# Mutational analysis of a nanobody against a Burkholderia inclusion body protein

Target, inclusion body protein from Burkholderia (possibly a single domain): MAEPNQPADEPARCSDVLVIADVATLLDAYPDASLDPDAPTPVGGKYLYVMYGGVEQALGRNDSRIVAPLSPGDALHLHESALSLYGEKRVLFYRMTPADMGIVGPIELHTRESTVVVPNPDDPMQPRAQDLTEHFWRVPLAAVGSTDCEADFMIADRTCAPLAYFTWQVRIEVLGDTSPA

Starting nanobody, numbered sequentially along the chain: DVQLVESGGGSVQAGGSLRLSCAASGKTLSNLKVGWFRQAPGKEREGVAAGYPSIDDIYYADSVKGRFTVSLDNAENTVYLQMNSLKPEDTALYYCAATLRRGSDYLAPDYYDYWGQGTQVTVSS

Folding the sequences together gives this model.
Amino acid sequence: MAEPNQPADEPARCSDVLVIADVATLLDAYPDASLDPDAPTPVGGKYLYVMYGGVEQALGRNDSRIVAPLSPGDALHLHESALSLYGEKRVLFYRMTPADMGIVGPIELHTRESTVVVPNPDDPMQPRAQDLTEHFWRVPLAAVGSTDCEADFMIADRTCAPLAYFTWQVRIEVLGDTSPA
Amino acid sequence: DVQLVESGGGSVQAGGSLRLSCAASGKTLSNLKVGWFRQAPGKEREGVAAGYPSIDDIYYADSVKGRFTVSLDNAENTVYLQMNSLKPEDTALYYCAATLRRGSDYLAPDYYDYWGQGTQVTVSS
Repeated sequence: MAEPNQPADEPARCSDVLVIADVATLLDAYPDASLDPDAPTPVGGKYLYVMYGGVEQALGRNDSRIVAPLSPGDALHLHESALSLYGEKRVLFYRMTPADMGIVGPIELHTRESTVVVPNPDDPMQPRAQDLTEHFWRVPLAAVGSTDCEADFMIADRTCAPLAYFTWQVRIEVLGDTSPA
Repeated sequence: DVQLVESGGGSVQAGGSLRLSCAASGKTLSNLKVGWFRQAPGKEREGVAAGYPSIDDIYYADSVKGRFTVSLDNAENTVYLQMNSLKPEDTALYYCAATLRRGSDYLAPDYYDYWGQGTQVTVSS
């Protein structure tokens, strides 16, 4: 009698990470930022803040590190956002390249159709549903360790016109055997 | 296209200092991954220091940490390698290189697309 494969006792975990870019300060600091997506302008980490969901002390950090207290086989879901009046400018990752594919696997854009809850201007206590396309960048965790990663992003306006291309040098640390997120 | 021209090589006694220059034309260095590499006679080319000088994100080989420093002059589109406390083991032909390729170890020569012709550094005992 063949013994059944014993799958992992738990399903693979995903943790959400929010990356917030300080768009106004970035554009002011880099007036000659690249308009060539194949040659983005490198930026230091002080313009990008990393926030983690589900942790008691989830204060934003701008030290160019993404820390994953997760095991190999799990994944991070990266969400990029910008503070922008009336959503006039967006931050979008467009290419993310880890240096060590043995630590972090290929990072890919994922989208899904979703129904989200939005404010109801007639009665803010009675929110409404709205359909939209959500996206995130999936970071598969292949091994415990750390790797540098080149995270390329654009700033674009509401016409989808790119205003600047940047590259963010971020270190991804896979910690393994850790407390639940 | 990027053209890179190194200068500043020469002979110096052990313990001395030299500053190498890498002047670029065609593209601004501030948007490129830039590195210094060296090749001693009979040996393979090795990475010395490389990364994004415009944001001071440079990885140094262990053999040169604390002794060598990379800097960028944006106005002159020139990268420098300040080499202090030189040793006879630092004797080599030094190359400046640049790339737009993503990923990989900054010190890996195979991922660099643009190369200078090199400048000789000789450190005598």

All structures and effects on binding are estimates from computational prediction, not measurements.

1. Y59K replaced a CDR2 tyrosine that lay against target D148 and hydrogen-bonded to it. The variant was predicted to associate with the target more readily than the starting nanobody, and became the parent for subsequent mutations. K59 formed a salt bridge with target D148, suggesting that this carboxylate preferred a charged partner.

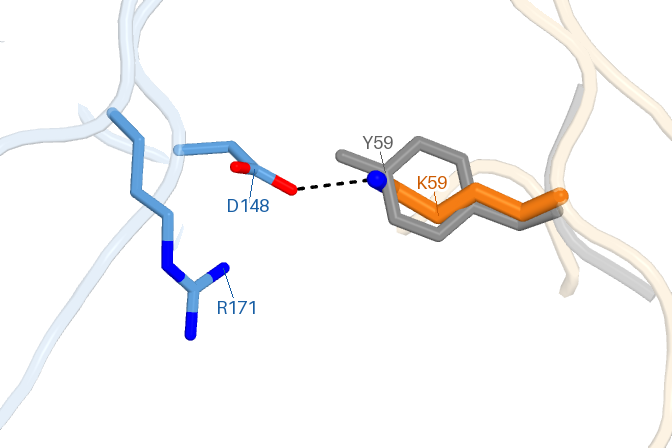
Y59K near target D148 and R171, with the old side chain gray, the new one orange and target residues blue. Here and below, any dashes link polar atoms that lie close in one sampled model; the description keeps to bonds found in a majority of the models.

2. Y52F removed the hydroxyl from a CDR2 tyrosine that contacted target P42 and Q169 and hydrogen-bonded to target E150. Predicted binding was diminished. F52 kept both packing contacts, so the missing hydroxyl and its hydrogen bond probably accounted for the loss.

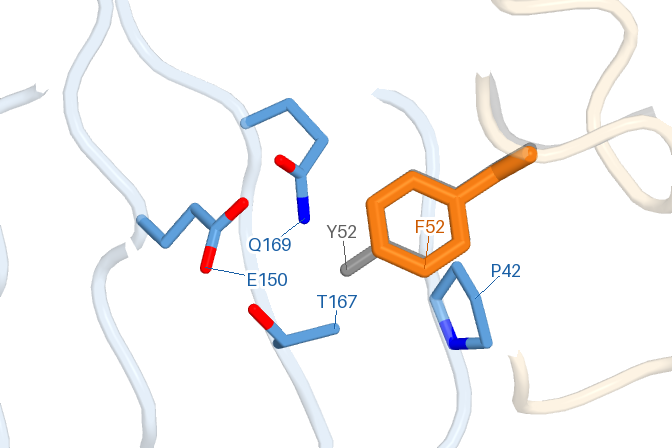
Y52F near target P42, E150, T167 and Q169.

3. K33R+G103F altered two partners of target E150: a salt-bridging CDR1 lysine and a CDR3 glycine that hydrogen-bonded through its backbone. Computed affinity came out far behind the parent's. No reliable binding mode emerged. Larger side chains may have crowded the site, but their effects could not be separated here.

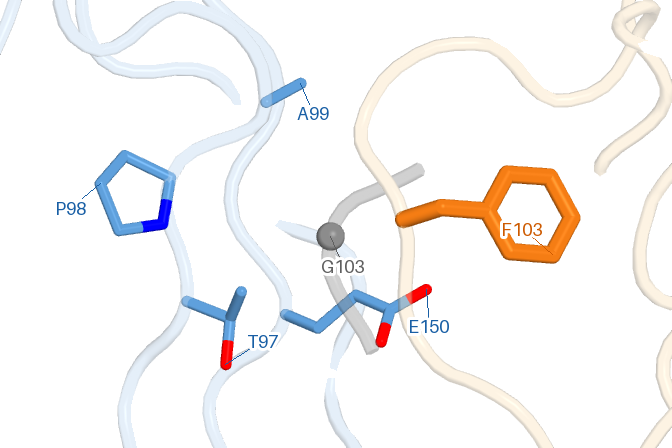
G103F near target T97, P98, A99 and E150.

4. Y52I put a branched aliphatic residue in place of the tyrosine touching target P42, E150 and Q169. The mutation was predicted to make the binder far inferior to the parent. The nanobody could not be placed with confidence. Since phenylalanine had cost less, the flat aromatic ring probably mattered in addition to the hydroxyl.

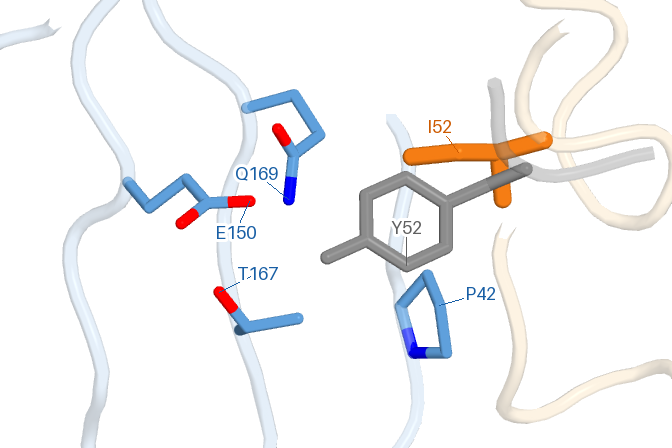
Y52I near target P42, E150, T167 and Q169.

5. D57N neutralized a CDR2 aspartate that only grazed target Q169. The candidate was modelled to bind about as tightly as the parent and was not retained. N57 rested more fully against target Q169, but binder K59 lost its salt bridge to target D148, and the two changes may have cancelled.

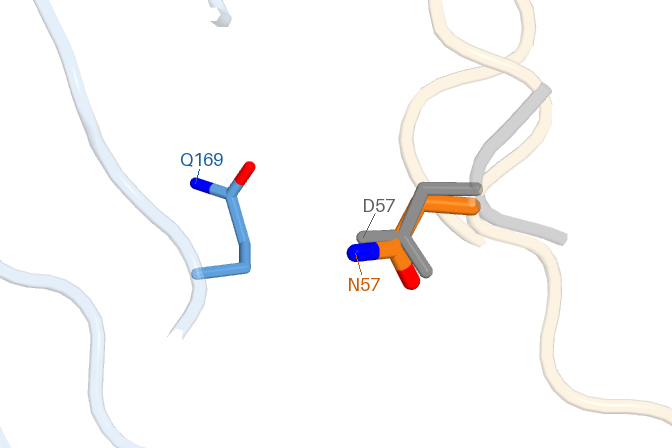
D57N beside target Q169.

6. L100K+S104N changed two CDR3 residues, a leucine resting on target A39 and a serine with no consistent contact. Binding was expected to be stronger than the parent's, and both mutations were carried forward. K100 formed a salt bridge with target D36 and lay along target D38 and A39, while N104 brushed target A99. Binder N31 gained contact with target A39, and binder Y52 lost its hydrogen bond to target E150. Lysine plausibly suited this acidic loop, although neither mutation was tested alone.

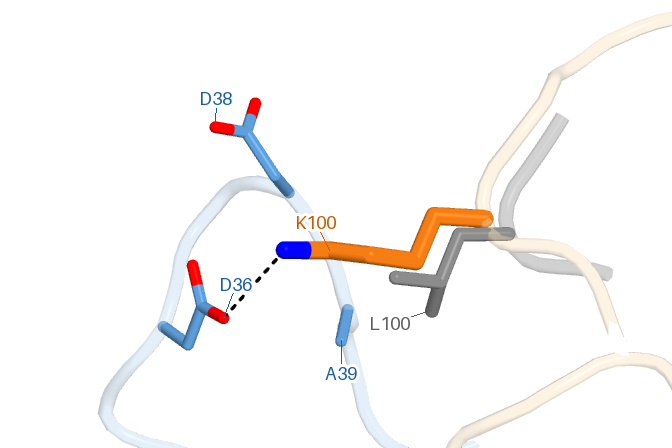
L100K near target D36, D38 and A39.

7. R102S+G103N altered adjacent CDR3 residues. The arginine had formed salt bridges with target E150 and D152, hydrogen-bonded to target T167, and lain against target T97 and the like-charged R95; the glycine backbone had bonded to target E150. The variant was predicted to associate far less readily than the parent. No dependable complex was obtained, possibly because the acidic pair lost a counter-charge, the glycine gained a side chain, or both.

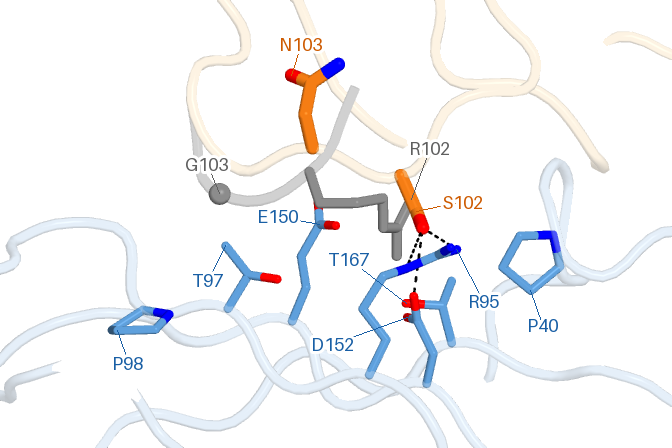
R102S+G103N near target R95, T97, E150, D152 and T167.

8. K33Y+R102N replaced both basic residues paired with target E150, the arginine also bridging to target D152. Modelled binding was greatly diminished. The nanobody's position was uncertain. Removing two positive charges from an acidic patch was a likely cause, though the share of each was unknown.

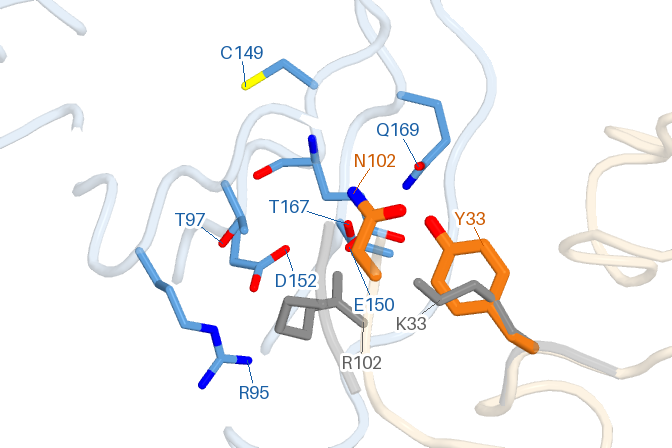
K33Y+R102N, overlaid on the parent's pose, near target R95, T97, E150 and D152.

9. K33R+S54G exchanged the lysine paired with target E150 and a CDR2 serine that lightly touched target P42. Predicted affinity fell far behind the parent's, and no contacts could be assigned reliably. Both candidates containing K33R had fared badly, hinting that charge alone was insufficient at this position, but added loop flexibility from G54 could also have contributed.

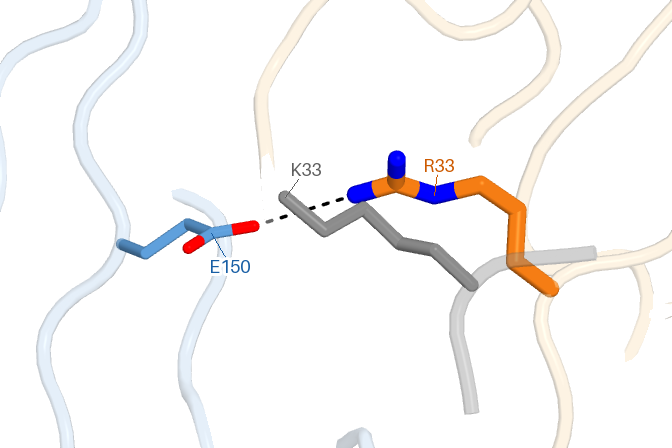
K33R beside target E150.

10. N31W+K100I replaced a CDR1 asparagine that touched target A39 and hydrogen-bonded to target T41, along with the lysine contacting target D36, D38 and A39. The pair was predicted to make the binder much inferior to the parent. No convincing arrangement was found. The bulk of tryptophan or the loss of polar partners for this target loop may have been responsible.

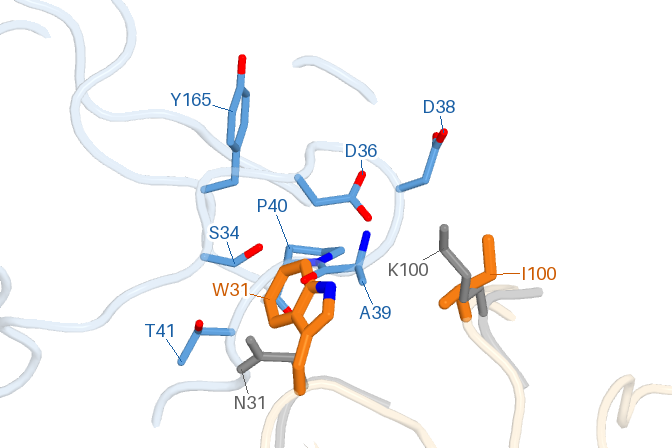
N31W+K100I, overlaid on the parent's pose, near target D36, D38, A39 and T41.

11. T28P+S30L changed a CDR1 threonine without persistent target contact and a serine that skimmed target P42. The candidate was computed to bind more tightly than the parent and replaced it. P28 likewise made no lasting contact, and L30 only brushed target T41 and P42. These contacts did not explain the gain, although proline might have stiffened the loop.

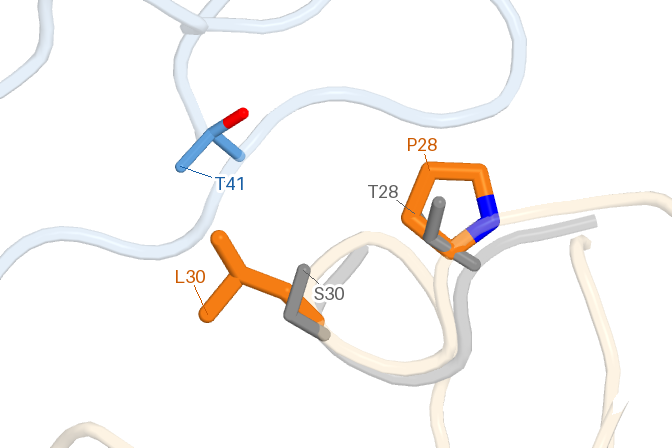
T28P+S30L shown with target T41.

12. G103F, now alone, replaced the glycine whose backbone hydrogen-bonded to target E150. Binding was expected to be far weaker than the parent's. The backbone bond persisted and binder R102 gained contact with target P40, so no lost contact explained the decline. The position may have needed glycine's small size or backbone freedom.

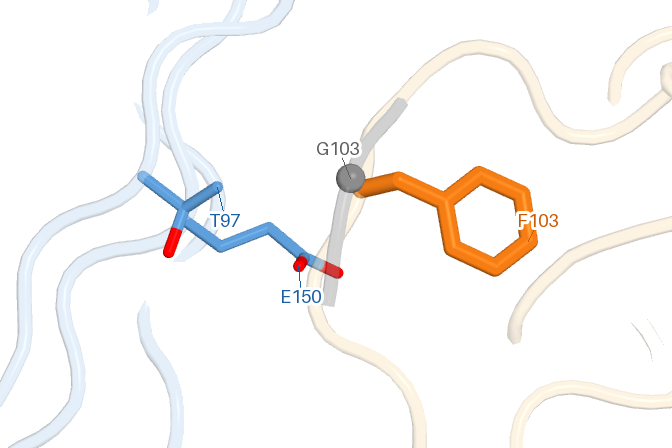
G103F near target T97 and E150.

13. I55D introduced a carboxylate where a CDR2 isoleucine had rested on target P42 and V43. The variant was predicted to associate much less readily than the parent. It adopted no well-defined pose, probably because aspartate was costly to strip of water against this hydrophobic patch.

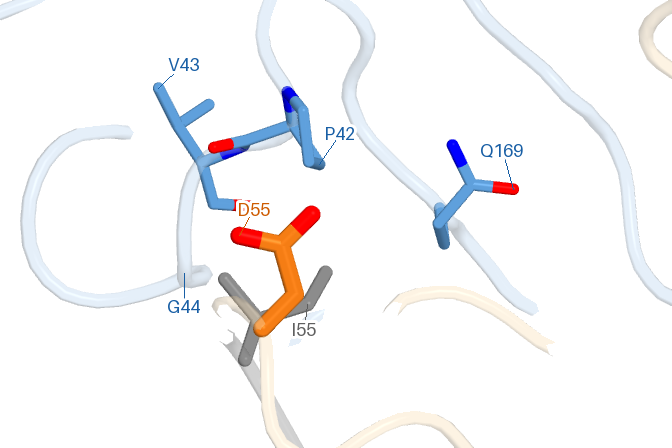
I55D, overlaid on the parent's pose, near target P42, V43, G44 and Q169.

14. Y52N+Y106S removed two tyrosines, the first lying against target P42, T167 and Q169 and the second, in CDR3, hydrogen-bonding to target Q169. Computed binding was sharply reduced. The interface could not be modelled reliably, perhaps because two small residues could not fill the space left by the rings.

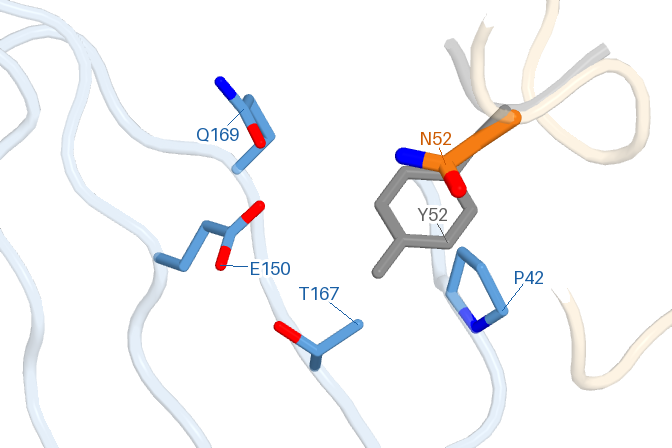
Y52N near target P42, E150, T167 and Q169.

15. I55F+R102Q enlarged the residue on target P42 and V43 and neutralized the arginine paired with target E150 and D152. Predicted affinity came out far below the parent's. No trustworthy geometry resulted. Glutamine could not have kept the salt bridges, but a poor fit of F55 was also possible.

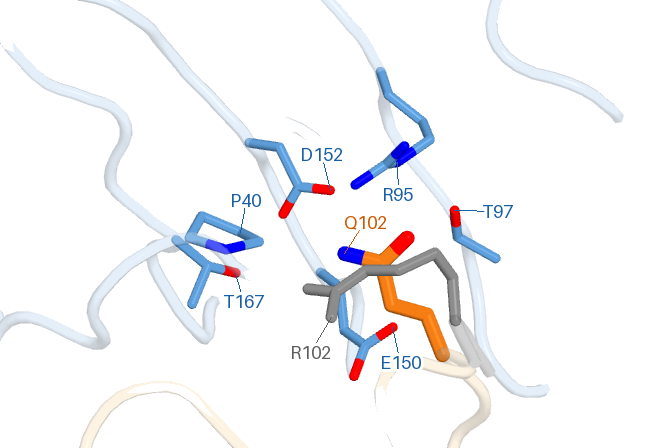
R102Q, overlaid on the parent's pose, near target R95, T97, E150, D152 and T167.

16. G103L+Y106D replaced the glycine and tyrosine that hydrogen-bonded to target E150 and Q169, respectively. The mutations were predicted to leave the binder far inferior to the parent. Its placement was unresolved. Bulk at position 103 again seemed unfavorable, and D106 may also have been repelled by the acidic surface.

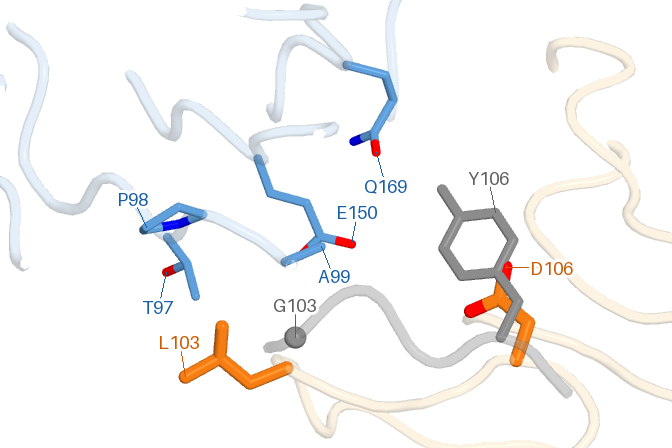
G103L+Y106D near target T97, A99, E150 and Q169.

17. Y52N, on its own, replaced the ring contacting target P42, T167 and Q169. The candidate was modelled to bind less tightly than the parent. N52 retained only target P42. Binder I55 and R102 gained contacts with target Q169 and P40, respectively, but binder K59 lost its salt bridge and Y106 its hydrogen bond. Tyrosine may therefore have supported neighboring interactions. Asparagine's penalty was milder than isoleucine's had been in an earlier parent, suggesting that polarity or shape mattered alongside aromaticity.

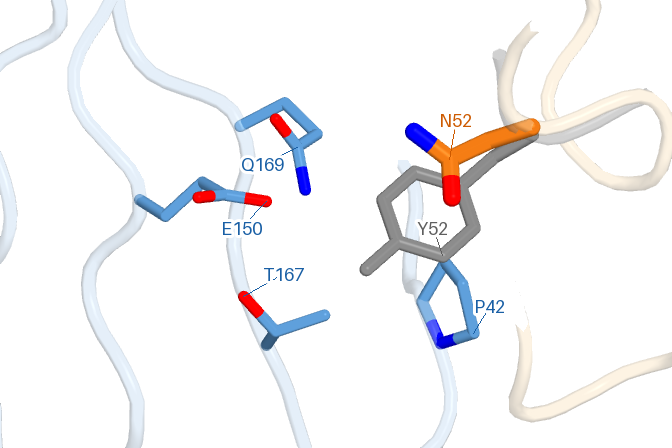
Y52N near target P42, E150, T167 and Q169.

The best design was candidate 11, carrying T28P+S30L+Y59K+L100K+S104N. It was predicted to bind far better than the starting nanobody, with moderate confidence in the modelled interface.

Final sequence: DVQLVESGGGSVQAGGSLRLSCAASGKPLLNLKVGWFRQAPGKEREGVAAGYPSIDDIKYADSVKGRFTVSLDNAENTVYLQMNSLKPEDTALYYCAATKRRGNDYLAPDYYDYWGQGTQVTVSS

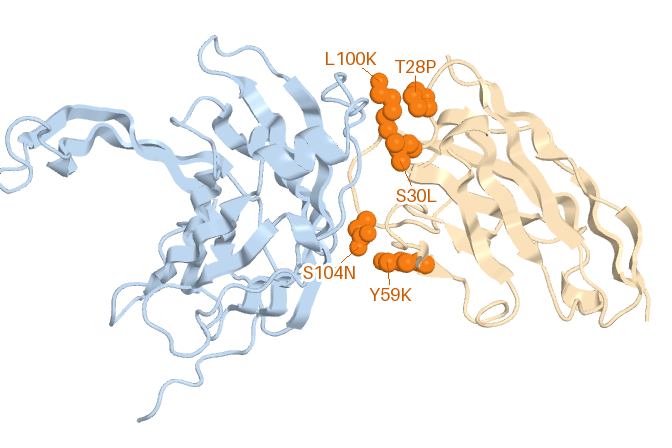
The final complex, with the target pale blue, the binder pale orange and side chains that differ from the start as orange spheres.

Overall, the predictions favored positive charges facing the target's carboxylates: binder K33 at target E150, R102 at target E150 and D152, K59 at target D148, and K100 at target D36. Only the K59 preference was isolated by a single mutation. Around these charges, they favored tyrosine at binder position 52, hydrophobic isoleucine at 55 against target P42 and V43, and glycine at 103. Binder N31 and Y106 supplied hydrogen bonds to target T41 and Q169, while P28, L30 and N104 belonged to beneficial pairs whose individual contributions were unresolved.

The predictions argued against replacing binder Y52, placing an acid at 55 or adding bulk at 103. Every combination that altered binder K33, even to arginine, or removed R102 or Y106 was also strongly disfavored, as was N31W+K100I.